Side-chain substitutions in a nanobody modelled against an acyl-CoA synthetase

A methionine, its flexible and nonpolar side chain carried on a β-strand, distinguished the site on the target, an acyl-CoA synthetase from Alphaproteobacteria. Around it lay charged and hydrophobic strand residues and a short helical turn. All structures and binding outcomes described here were computational predictions, and none was measured.

Target sequence: MAKLHELAKVIRSKNAGALLLTLDIMFDNEEAYRTVFDSGVLSPRKIASLYNLSDNQVEIIAFEVALAIKITIPRHTTAGSPGDSDVYGAQQHAPLLDLEITSG

Starting nanobody (VHH) sequence: QVQLVESGGGSVQAGGSLRLSCAASGNVFDLAYMGWFRQGPGKEREGVASILTALGRTYYTDSVKGRFTISQDNAKNTIYLQMNSLKPEDTAMYFCAGLDDLVSGPLRAENYQYWGRGTQVTVSS

Predicted starting complex, target first:
């Protein structure tokens, strides 16, 4: 069993406009990318559970040419509004770090 | 906003070399890719080389493989294009471009959001 942060080289978040957040998971080698992607752990259901969302609010797209997986979810707080503690959306990937990856 | 400024263009004889630079400023944290594109007389703008900035992964169009090298200096938010063994068909306006999202087509111009004003490269026979 490996944790996501042990397999991914980069895990980061950023705004996608004021209402959405992207979570980018990037790998420096194909084997790590395939291990995570083929495990099926990065699913709408799992991400929705981690972020307290409904499954249909989660979009997951794999970019094989980049060895990367992009997850798009709604922000709970509009970017730049009063009460927003992370205006640039750069600090919202923490729930992914310790996600367990079952080797297939 | 991201601003991109190219430099290093000029005229050179076939077989020669040039090195282009592109400095990025502004919200550079947002960029996923930076790249070089070119537009020759009467032609559409085409991808030359791009780099996934977080990991340094590079992509090249076939016609420049082995001759051109894209590189980056993250401390200066700058990318370079080393162009060796230049041919007359490399003559074009060269543009630096930036893109703030992951895509399947890192050499497709329509995916890029930020553009420099371009620097002319002319290769004489």
């Amino acid at each position: 069993m490996a944790k996501l942060h042990e397999l991914a080289k980069v895990i980061r978040s950023k705004n996608a406009g004021a209402l959405l957040l992207t979570l980018d998971i990037m790998f420096d080698n194909e084997e790590a990318y395939r291990t995570v992607f083929d495990s099926g752990v990065l699913s709408p259901r799992k991400i929705a559970s981690l972020y307290n969302l409904s499954d249909n609010q989660v979009e997951i797209i794999a970019f094989e040419v980049a060895l990367a997986i992009k997850i798009t979810i709604p922000r709970h707080t509009t970017a730049g509004s009063p009460g927003d503690s992370d205006v640039y959306g750069a600090q919202q990937h923490a729930p992914l770090l310790d996600l367990e990856i079952t080797s297939g | 906003q991201v601003q991109l400024v190219e430099s290093g263009g000029g005229s050179v004889q076939a077989g020669g070399s040039l090195r282009l630079s592109c400095a990025a400023s502004g919200n550079v944290f947002d960029l996923a890719y930076m790249g070089w594109f070119r537009q020759g007389p009467g032609k559409e703008r085409e991808g030359v080389a791009s780099i996934l900035t977080a990991l340094g992964r590079t992509y090249y169009t076939d016609s420049v493989k082995g001759r051109f090298t894209i590189s980056q200096d993250n401390a200066k938010n700058t990318i370079y294009l080393q162009m060796n063994s230049l041919k007359p068909e490399d003559t074009a306006m060269y543009f630096c471009a930036g893109l703030d999202d992951l895509v399947s087509g890192p050499l497709r111009a329509e995916n890029y959001q930020y553009w420099g004003r371009g620097t002319q490269v002319t290769v004489s026979s």

Residues were numbered sequentially along each chain, without an antibody scheme. In the starting model, binder CDR2 residues Ala54 and Leu55 rested against the methionine, target Met26, while binder Arg57 and Tyr59 hydrogen-bonded to the target backbone. In CDR3, binder Asp101 formed a salt bridge with target Lys70, and binder Leu102 lay against target Asp24, Phe63 and Ala68. Each variant was made from the running best, initially the starting design, and compared with it.

Tyr33→Phe in CDR1 with Gly105→Tyr in CDR3 weakened the modelled interaction. Either ring at binder position 33 only grazed target Ala66, and neither residue at 105 made a steady contact. Binder Phe29 lost its packing against target Ala90, but the substituted residues' own contacts did not explain the decline.

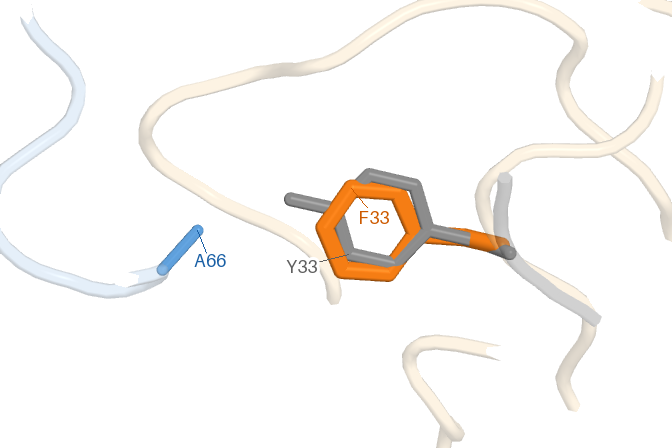
Tyr33→Phe near target Ala66, with the old side chain in gray, the new one in orange and the target in blue. Only one of the repeated predictions is pictured each time, with dashes for its possible hydrogen bonds; a bond that most other predictions lack is treated as absent in the text.

With Leu31→Phe, Ala54→Pro, Ser104→Arg and Pro106→Leu, the modelled interaction was about unchanged. Binder Phe31 and Asp30 gained backbone hydrogen bonds to target Arg12, and binder Pro54 kept the contact with target Met26. Binder Arg104 lay against target Phe63 and bonded to the backbone of target Ala62. However, binder Leu106 loosened the contact with target Val65, and binder Phe29 left target Ala90. Gains and losses may have cancelled, and the starting design was retained.

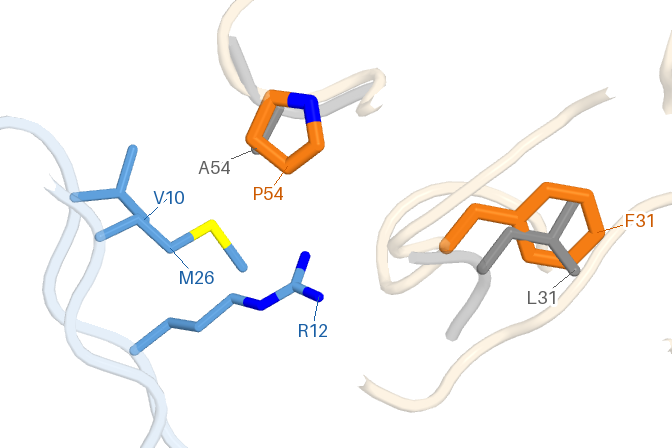
Ala54→Pro and Leu31→Phe with target Val10, Arg12 and Met26.

Leu31→Phe paired with Leu52→Tyr made the modelled interaction much weaker. The binder's leucines had lightly touched target Arg12 and Ala66, respectively, and the variant could not be placed reliably. Because Phe31 had been tolerated in the previous combination, suspicion fell on Tyr52, whose ring may have been too bulky there.

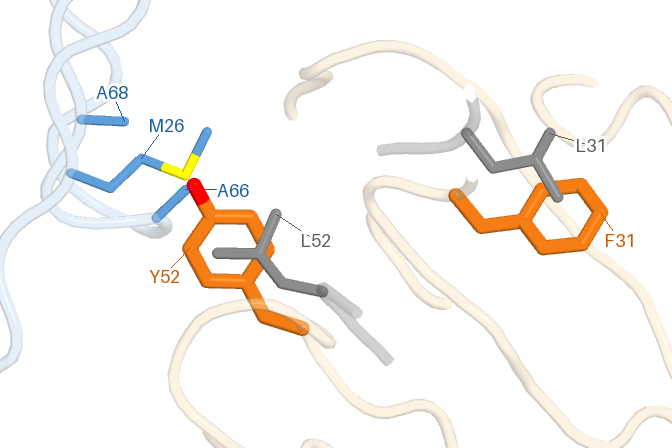
Leu52→Tyr and Leu31→Phe with target Met26, Ala66 and Ala68.

The modelled interaction weakened with Phe29→Trp and Tyr59→Ser. Binder Trp29 kept the contact with target Ala90 and added one with target Arg12. Binder Tyr59 had both leaned on target Val65 and hydrogen-bonded to its backbone, whereas serine did neither. Its hydroxyl was presumably on too short a side chain to reach.

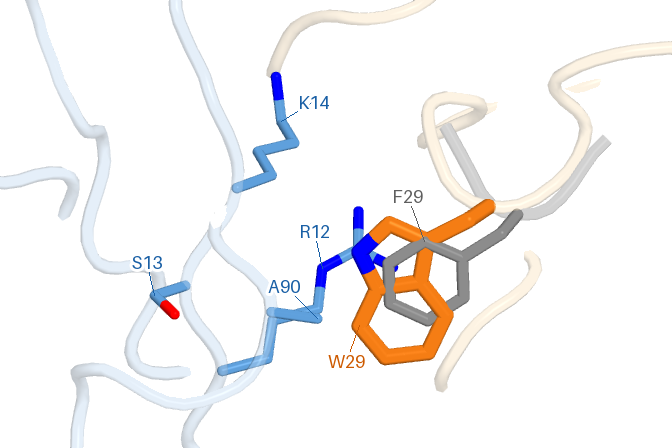
Phe29→Trp with target Arg12, Ser13, Lys14 and Ala90.

Asp30→Glu, Arg57→Ile, Val103→Trp and Ser104→Tyr together greatly weakened the modelled interaction, leaving no dependable binding geometry. Binder Arg57 had bonded to the backbone of target Phe27 and Ala66 while lying along target Leu67, and an isoleucine side chain cannot donate hydrogen bonds. The other replaced residues had made only glancing contacts, although the new CDR3 rings may have caused crowding.

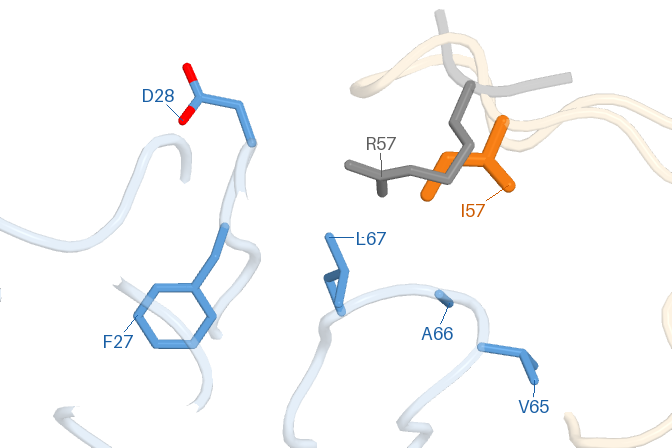
Arg57→Ile with target Phe27, Asp28, Val65, Ala66 and Leu67.

A much weaker modelled interaction followed Leu31→Ile, Ala54→Gln and Tyr59→Val. Binder Ile31 brushed target Arg12 as leucine had, and binder Gln54 touched target Arg12 as well as Met26. Binder Val59 had no hydroxyl for the backbone bond and scarcely reached target Val65, again suggesting that the tyrosine mattered.

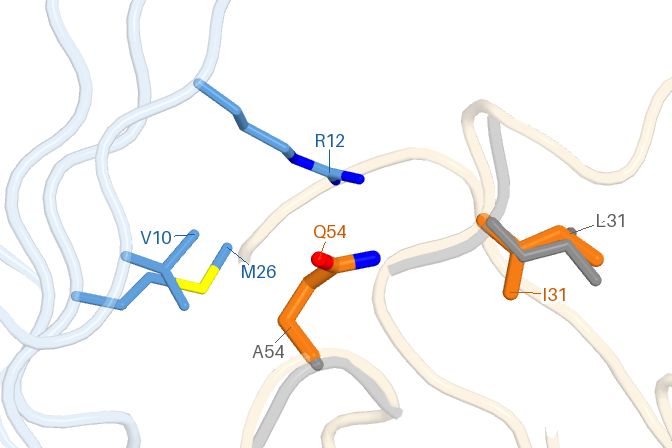
Ala54→Gln and Leu31→Ile with target Val10, Arg12 and Met26.

Asp30→Arg, Ala32→Ser, Tyr59→Thr and Pro106→Gly sharply weakened the modelled interaction. The complex was too uncertain to assign new contacts. Binder Tyr59 and Pro106 had both rested against target Val65, and their smaller replacements probably left it uncovered. Binder Arg30 also put a positive charge where aspartate had been near target Lys14.

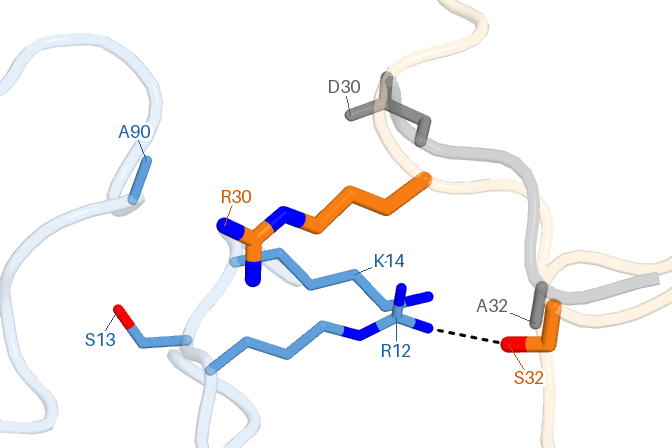
Asp30→Arg and Ala32→Ser with target Arg12, Ser13, Lys14 and Ala90.

The variant carrying Leu55→Phe, Tyr59→Met, Leu102→Arg and Val103→Tyr had a far weaker modelled interaction and no reliable placement. Binder Leu55 had fitted against target Lys9, Val10 and Met26, where a rigid ring might fit poorly. Binder Arg102 brought a charge to the nonpolar surface of target Phe63 and Ala68, and the hydroxyl of binder Tyr59 was gone. Any of these could have contributed.

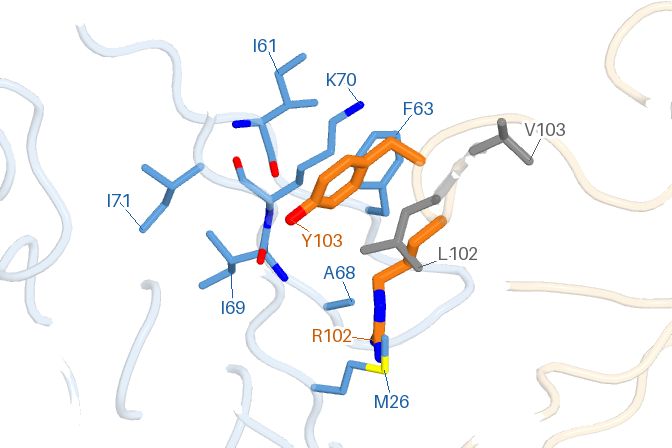
Leu102→Arg and Val103→Tyr laid onto the earlier design's pose, with target Met26, Phe63, Ala68 and Lys70 among the residues drawn.

Arg57→Lys, Tyr59→Glu and Ser104→Ile also left the modelled interaction much weaker, with the binder's position unresolved. Lysine kept the charge of binder Arg57 but lacked the broad guanidinium group suited to bridging target Phe27 and Ala66. Glutamate at binder position 59, normally only a hydrogen-bond acceptor, could hardly imitate tyrosine beside target Val65.

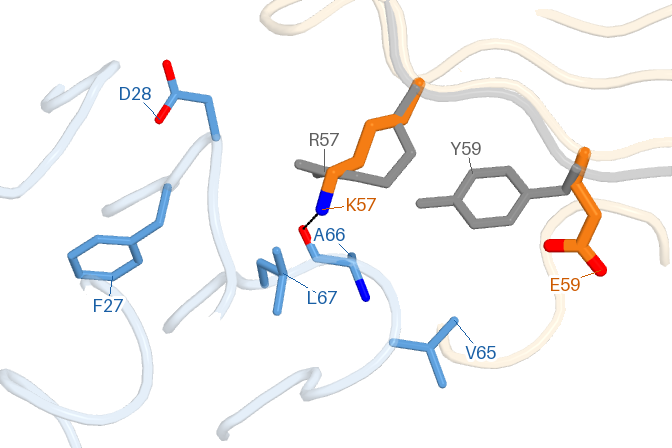
Arg57→Lys and Tyr59→Glu with target Phe27, Asp28, Val65, Ala66 and Leu67.

Leu55→Met with Ser104→Asn strengthened the modelled interaction. Binder Met55 preserved leucine's contacts with target Lys9, Val10 and Met26 and extended to target Asp28, as a longer, unbranched chain might. Binder Ser104 had only skimmed target Phe63 and Val65. Asparagine settled against both and hydrogen-bonded to the backbone of target Glu64 and Val65, its amide apparently suiting the helical turn. Either substitution could have driven the gain, and both were carried into the new running best.

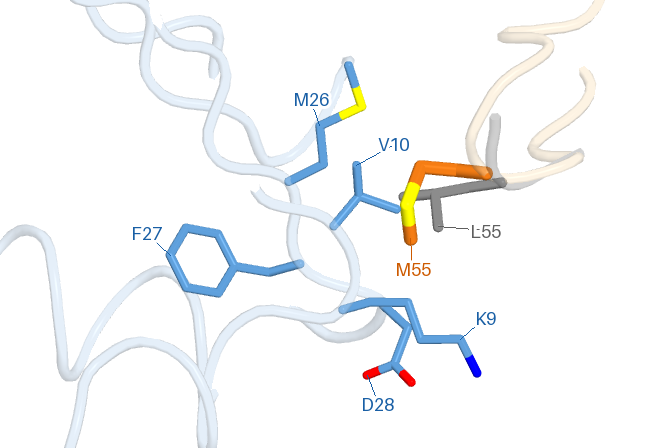
Leu55→Met with target Lys9, Val10, Met26, Phe27 and Asp28.

Met55→Asp, Leu102→Phe and Asn104→Lys weakened the modelled interaction severely, and no credible complex emerged. Binder Asp55 placed a carboxylate where methionine had met target Val10, Met26 and Asp28, an unpromising setting for negative charge. Binder Lys104 gave up the amide that had bonded to the helical turn, and binder Phe102 added bulk beside target Phe63.

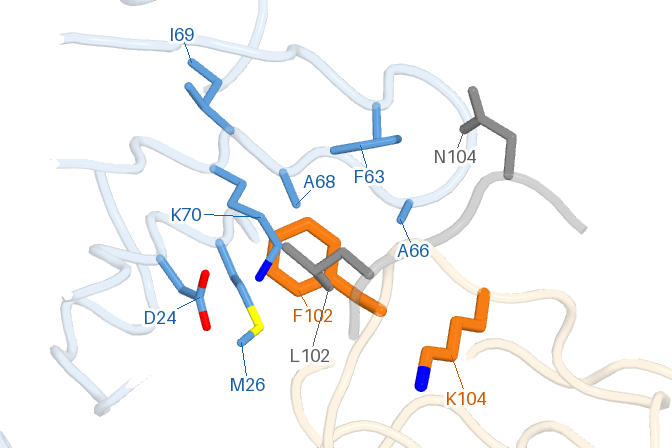
Leu102→Phe and Asn104→Lys with target residues including Asp24, Phe63, Ala68 and Lys70.

With Ala32→Asp, Val103→Thr and Ala109→Pro, the modelled interaction grew stronger. Binder Ala32 had made little contact with target Arg12, whereas aspartate formed salt bridges with target Arg12 and Lys14, albeit near the like charge of target Asp24. Binder Thr103 remained peripheral, and Pro109 made no steady contact. The salt bridges plausibly outweighed the loss of binder Asp100's backbone bond to target Lys14 and of binder Leu102's contact with target Ala68. This variant became the running best.

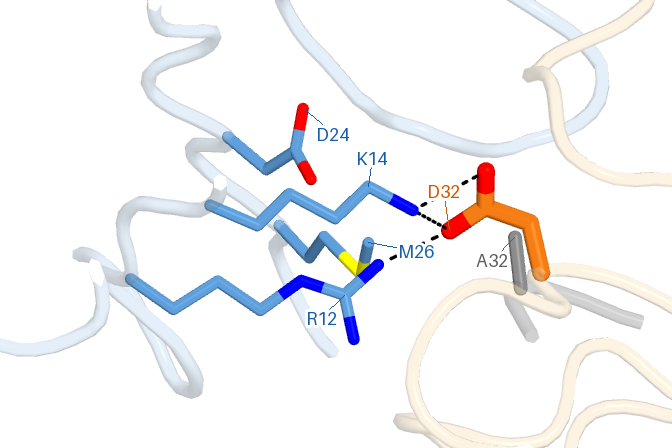
Ala32→Asp with target Arg12, Lys14, Asp24 and Met26.

Asp30→Phe, Arg57→Asn and Tyr59→Pro produced a far weaker modelled interaction. Binder Phe30 kept a backbone bond to target Lys14 and added packing there. However, the shorter binder Asn57 lost arginine's backbone bonds and merely grazed target Ala66, while binder Pro59 had no steady partner. Binder Ala54 also left target Met26, suggesting that CDR2 had loosened as a whole.

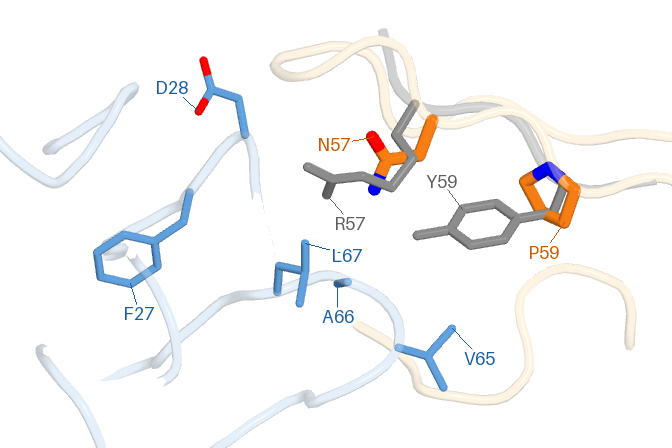
Arg57→Asn and Tyr59→Pro with target Phe27, Asp28, Val65, Ala66 and Leu67.

Phe29→Asp, Asp32→Tyr, Tyr33→Phe and Gly105→Ser made the modelled interaction stronger. Binder Tyr32 gave up the salt bridges but lay against target Lys14, Asp24 and Met26 and hydrogen-bonded to that aspartate, replacing a likely repulsion with an attraction. Binder position 29, by then resting against target Lys14, traded that packing for a backbone hydrogen bond, and binder Leu102 regained target Ala68. Binder Phe33 and Ser105 made little or no contact. Tyr32 offered the clearest explanation, though it was not tested alone, and all four substitutions entered the running best.

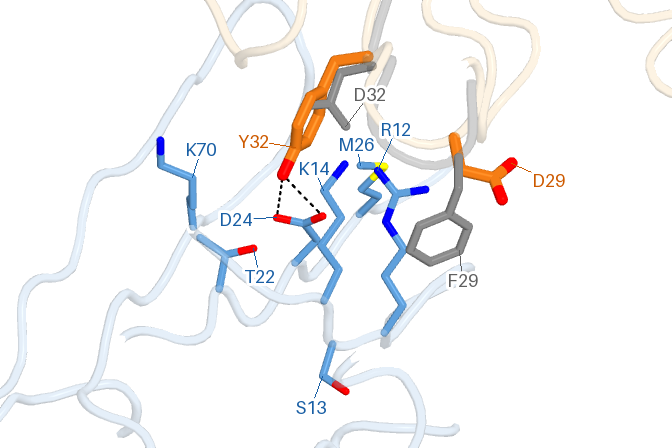
Asp32→Tyr and Phe29→Asp with target residues including Arg12, Lys14, Asp24 and Met26.

The modelled interaction became much weaker with Asp29→Tyr, Phe33→Gly and Thr103→Leu. Binder Tyr29 bonded to the backbone of target Ser13 in place of the bond to target Lys14, and binder Leu103 stayed peripheral. Although binder Leu52 gained packing against target Ala66, binder Ala54 lost target Met26 and binder Arg57 lost its bond to target Ala66. The ring at position 33, despite scarcely touching the target, may have supported CDR2.

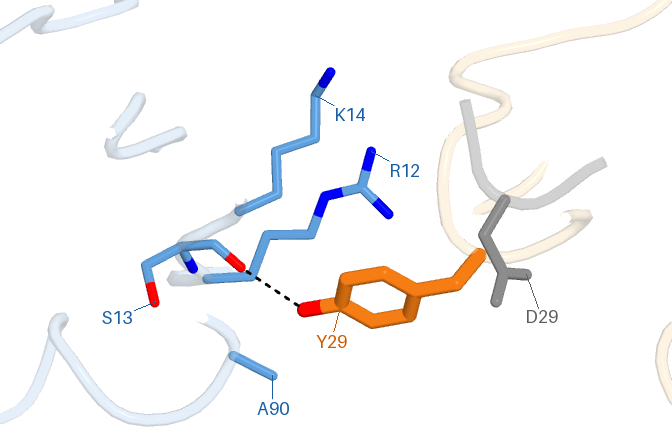
Asp29→Tyr with target Arg12, Ser13, Lys14 and Ala90.

Asp101→Tyr, Leu102→Ile and Asn104→Val greatly weakened the modelled interaction, and the binding mode became uncertain. Binder Tyr101 could not form the salt bridge with target Lys70, nor could the side chain of binder Val104 bond to the backbone of target Glu64 and Val65. These losses obscured whether isoleucine could replace leucine against target Phe63 and Ala68.

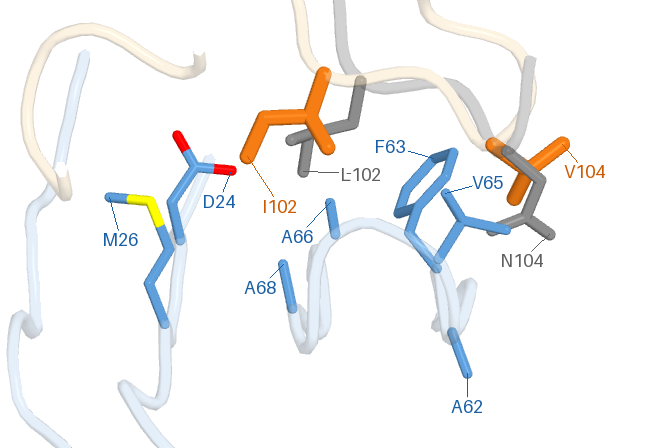
Leu102→Ile and Asn104→Val with target residues including Phe63, Val65, Ala66 and Ala68.

Asp30→Ile, Leu52→Phe, Met55→Leu and Leu102→Ala gave a much weaker modelled interaction without a trustworthy placement. Leucine at binder position 55 had served in the starting design, so that reversion was an unlikely sole cause. Binder Ala102 was probably too small to cover target Phe63 and Ala68, and binder Phe52, like tyrosine earlier, may have crowded the space near target Met26 and Ala66.

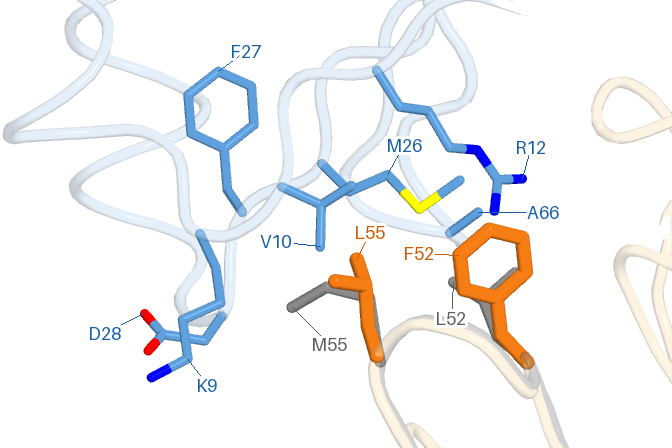
Met55→Leu and Leu52→Phe laid onto the earlier design's pose, with target Val10, Met26, Asp28 and Ala66 among the residues drawn.

Met55→Asp, Leu102→Phe and Asn104→Lys, applied to the updated running best, again made the modelled interaction far weaker. No reliable complex formed, so the intervening gains evidently could not offset the disturbance around target Met26, Phe63 and the helical turn.

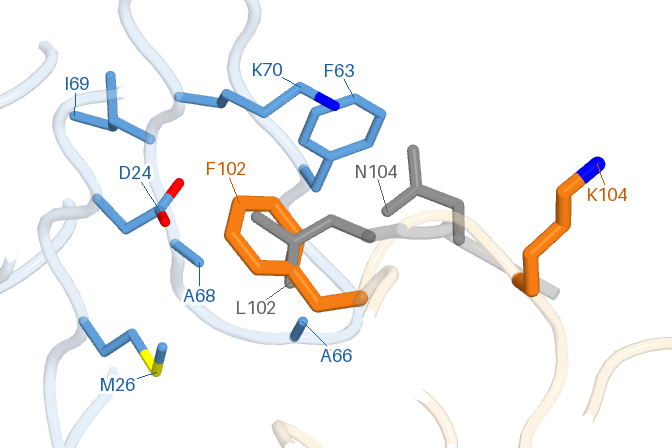
Leu102→Phe and Asn104→Lys with target residues including Met26, Phe63, Ala66 and Ala68.

The best design overall carried Phe29→Asp, Ala32→Tyr, Tyr33→Phe, Leu55→Met, Val103→Thr, Ser104→Asn, Gly105→Ser and Ala109→Pro relative to the start. Its interface was predicted with confidence, and its modelled interaction was far stronger than that of the starting design.

Final sequence: QVQLVESGGGSVQAGGSLRLSCAASGNVDDLYFMGWFRQGPGKEREGVASILTAMGRTYYTDSVKGRFTISQDNAKNTIYLQMNSLKPEDTAMYFCAGLDDLTNSPLRPENYQYWGRGTQVTVSS

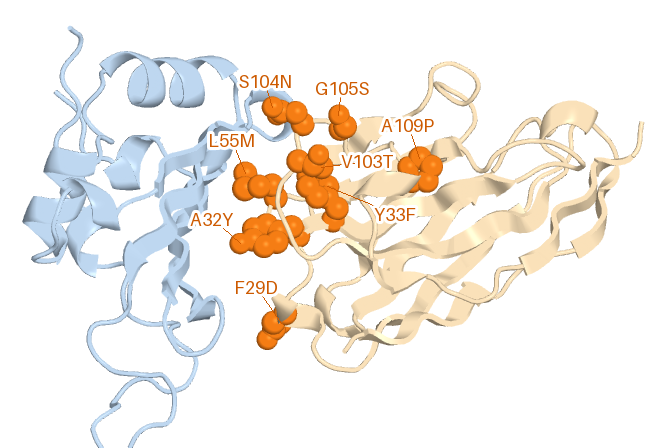
The whole final complex, with the target in pale blue, the binder in pale orange and side chains that differ from the start as orange spheres.

The predictions favored a binder that covered target Met26 and bonded to the nearby backbone, although no substitution was tested alone. In CDR2, this meant a small residue at binder position 54, flexible methionine at 55, arginine at 57 to bridge target Phe27 and Ala66, and tyrosine at 59 against target Val65. In CDR3, it meant aspartate at 101 opposite target Lys70, leucine at 102 against target Phe63 and Ala68, and asparagine at 104 and proline at 106 beside the helical turn. In CDR1, the favored combination had tyrosine at 32 to bond with target Asp24, aspartate at 29 near target Lys14 and a ring at 33. Changes to avoid, judging from the combinations modelled, were replacing binder Arg57, Tyr59 or Leu102, removing the charge at 101, and introducing an aromatic ring at 52, a negative charge at 55 or a hydrophobic residue at 104.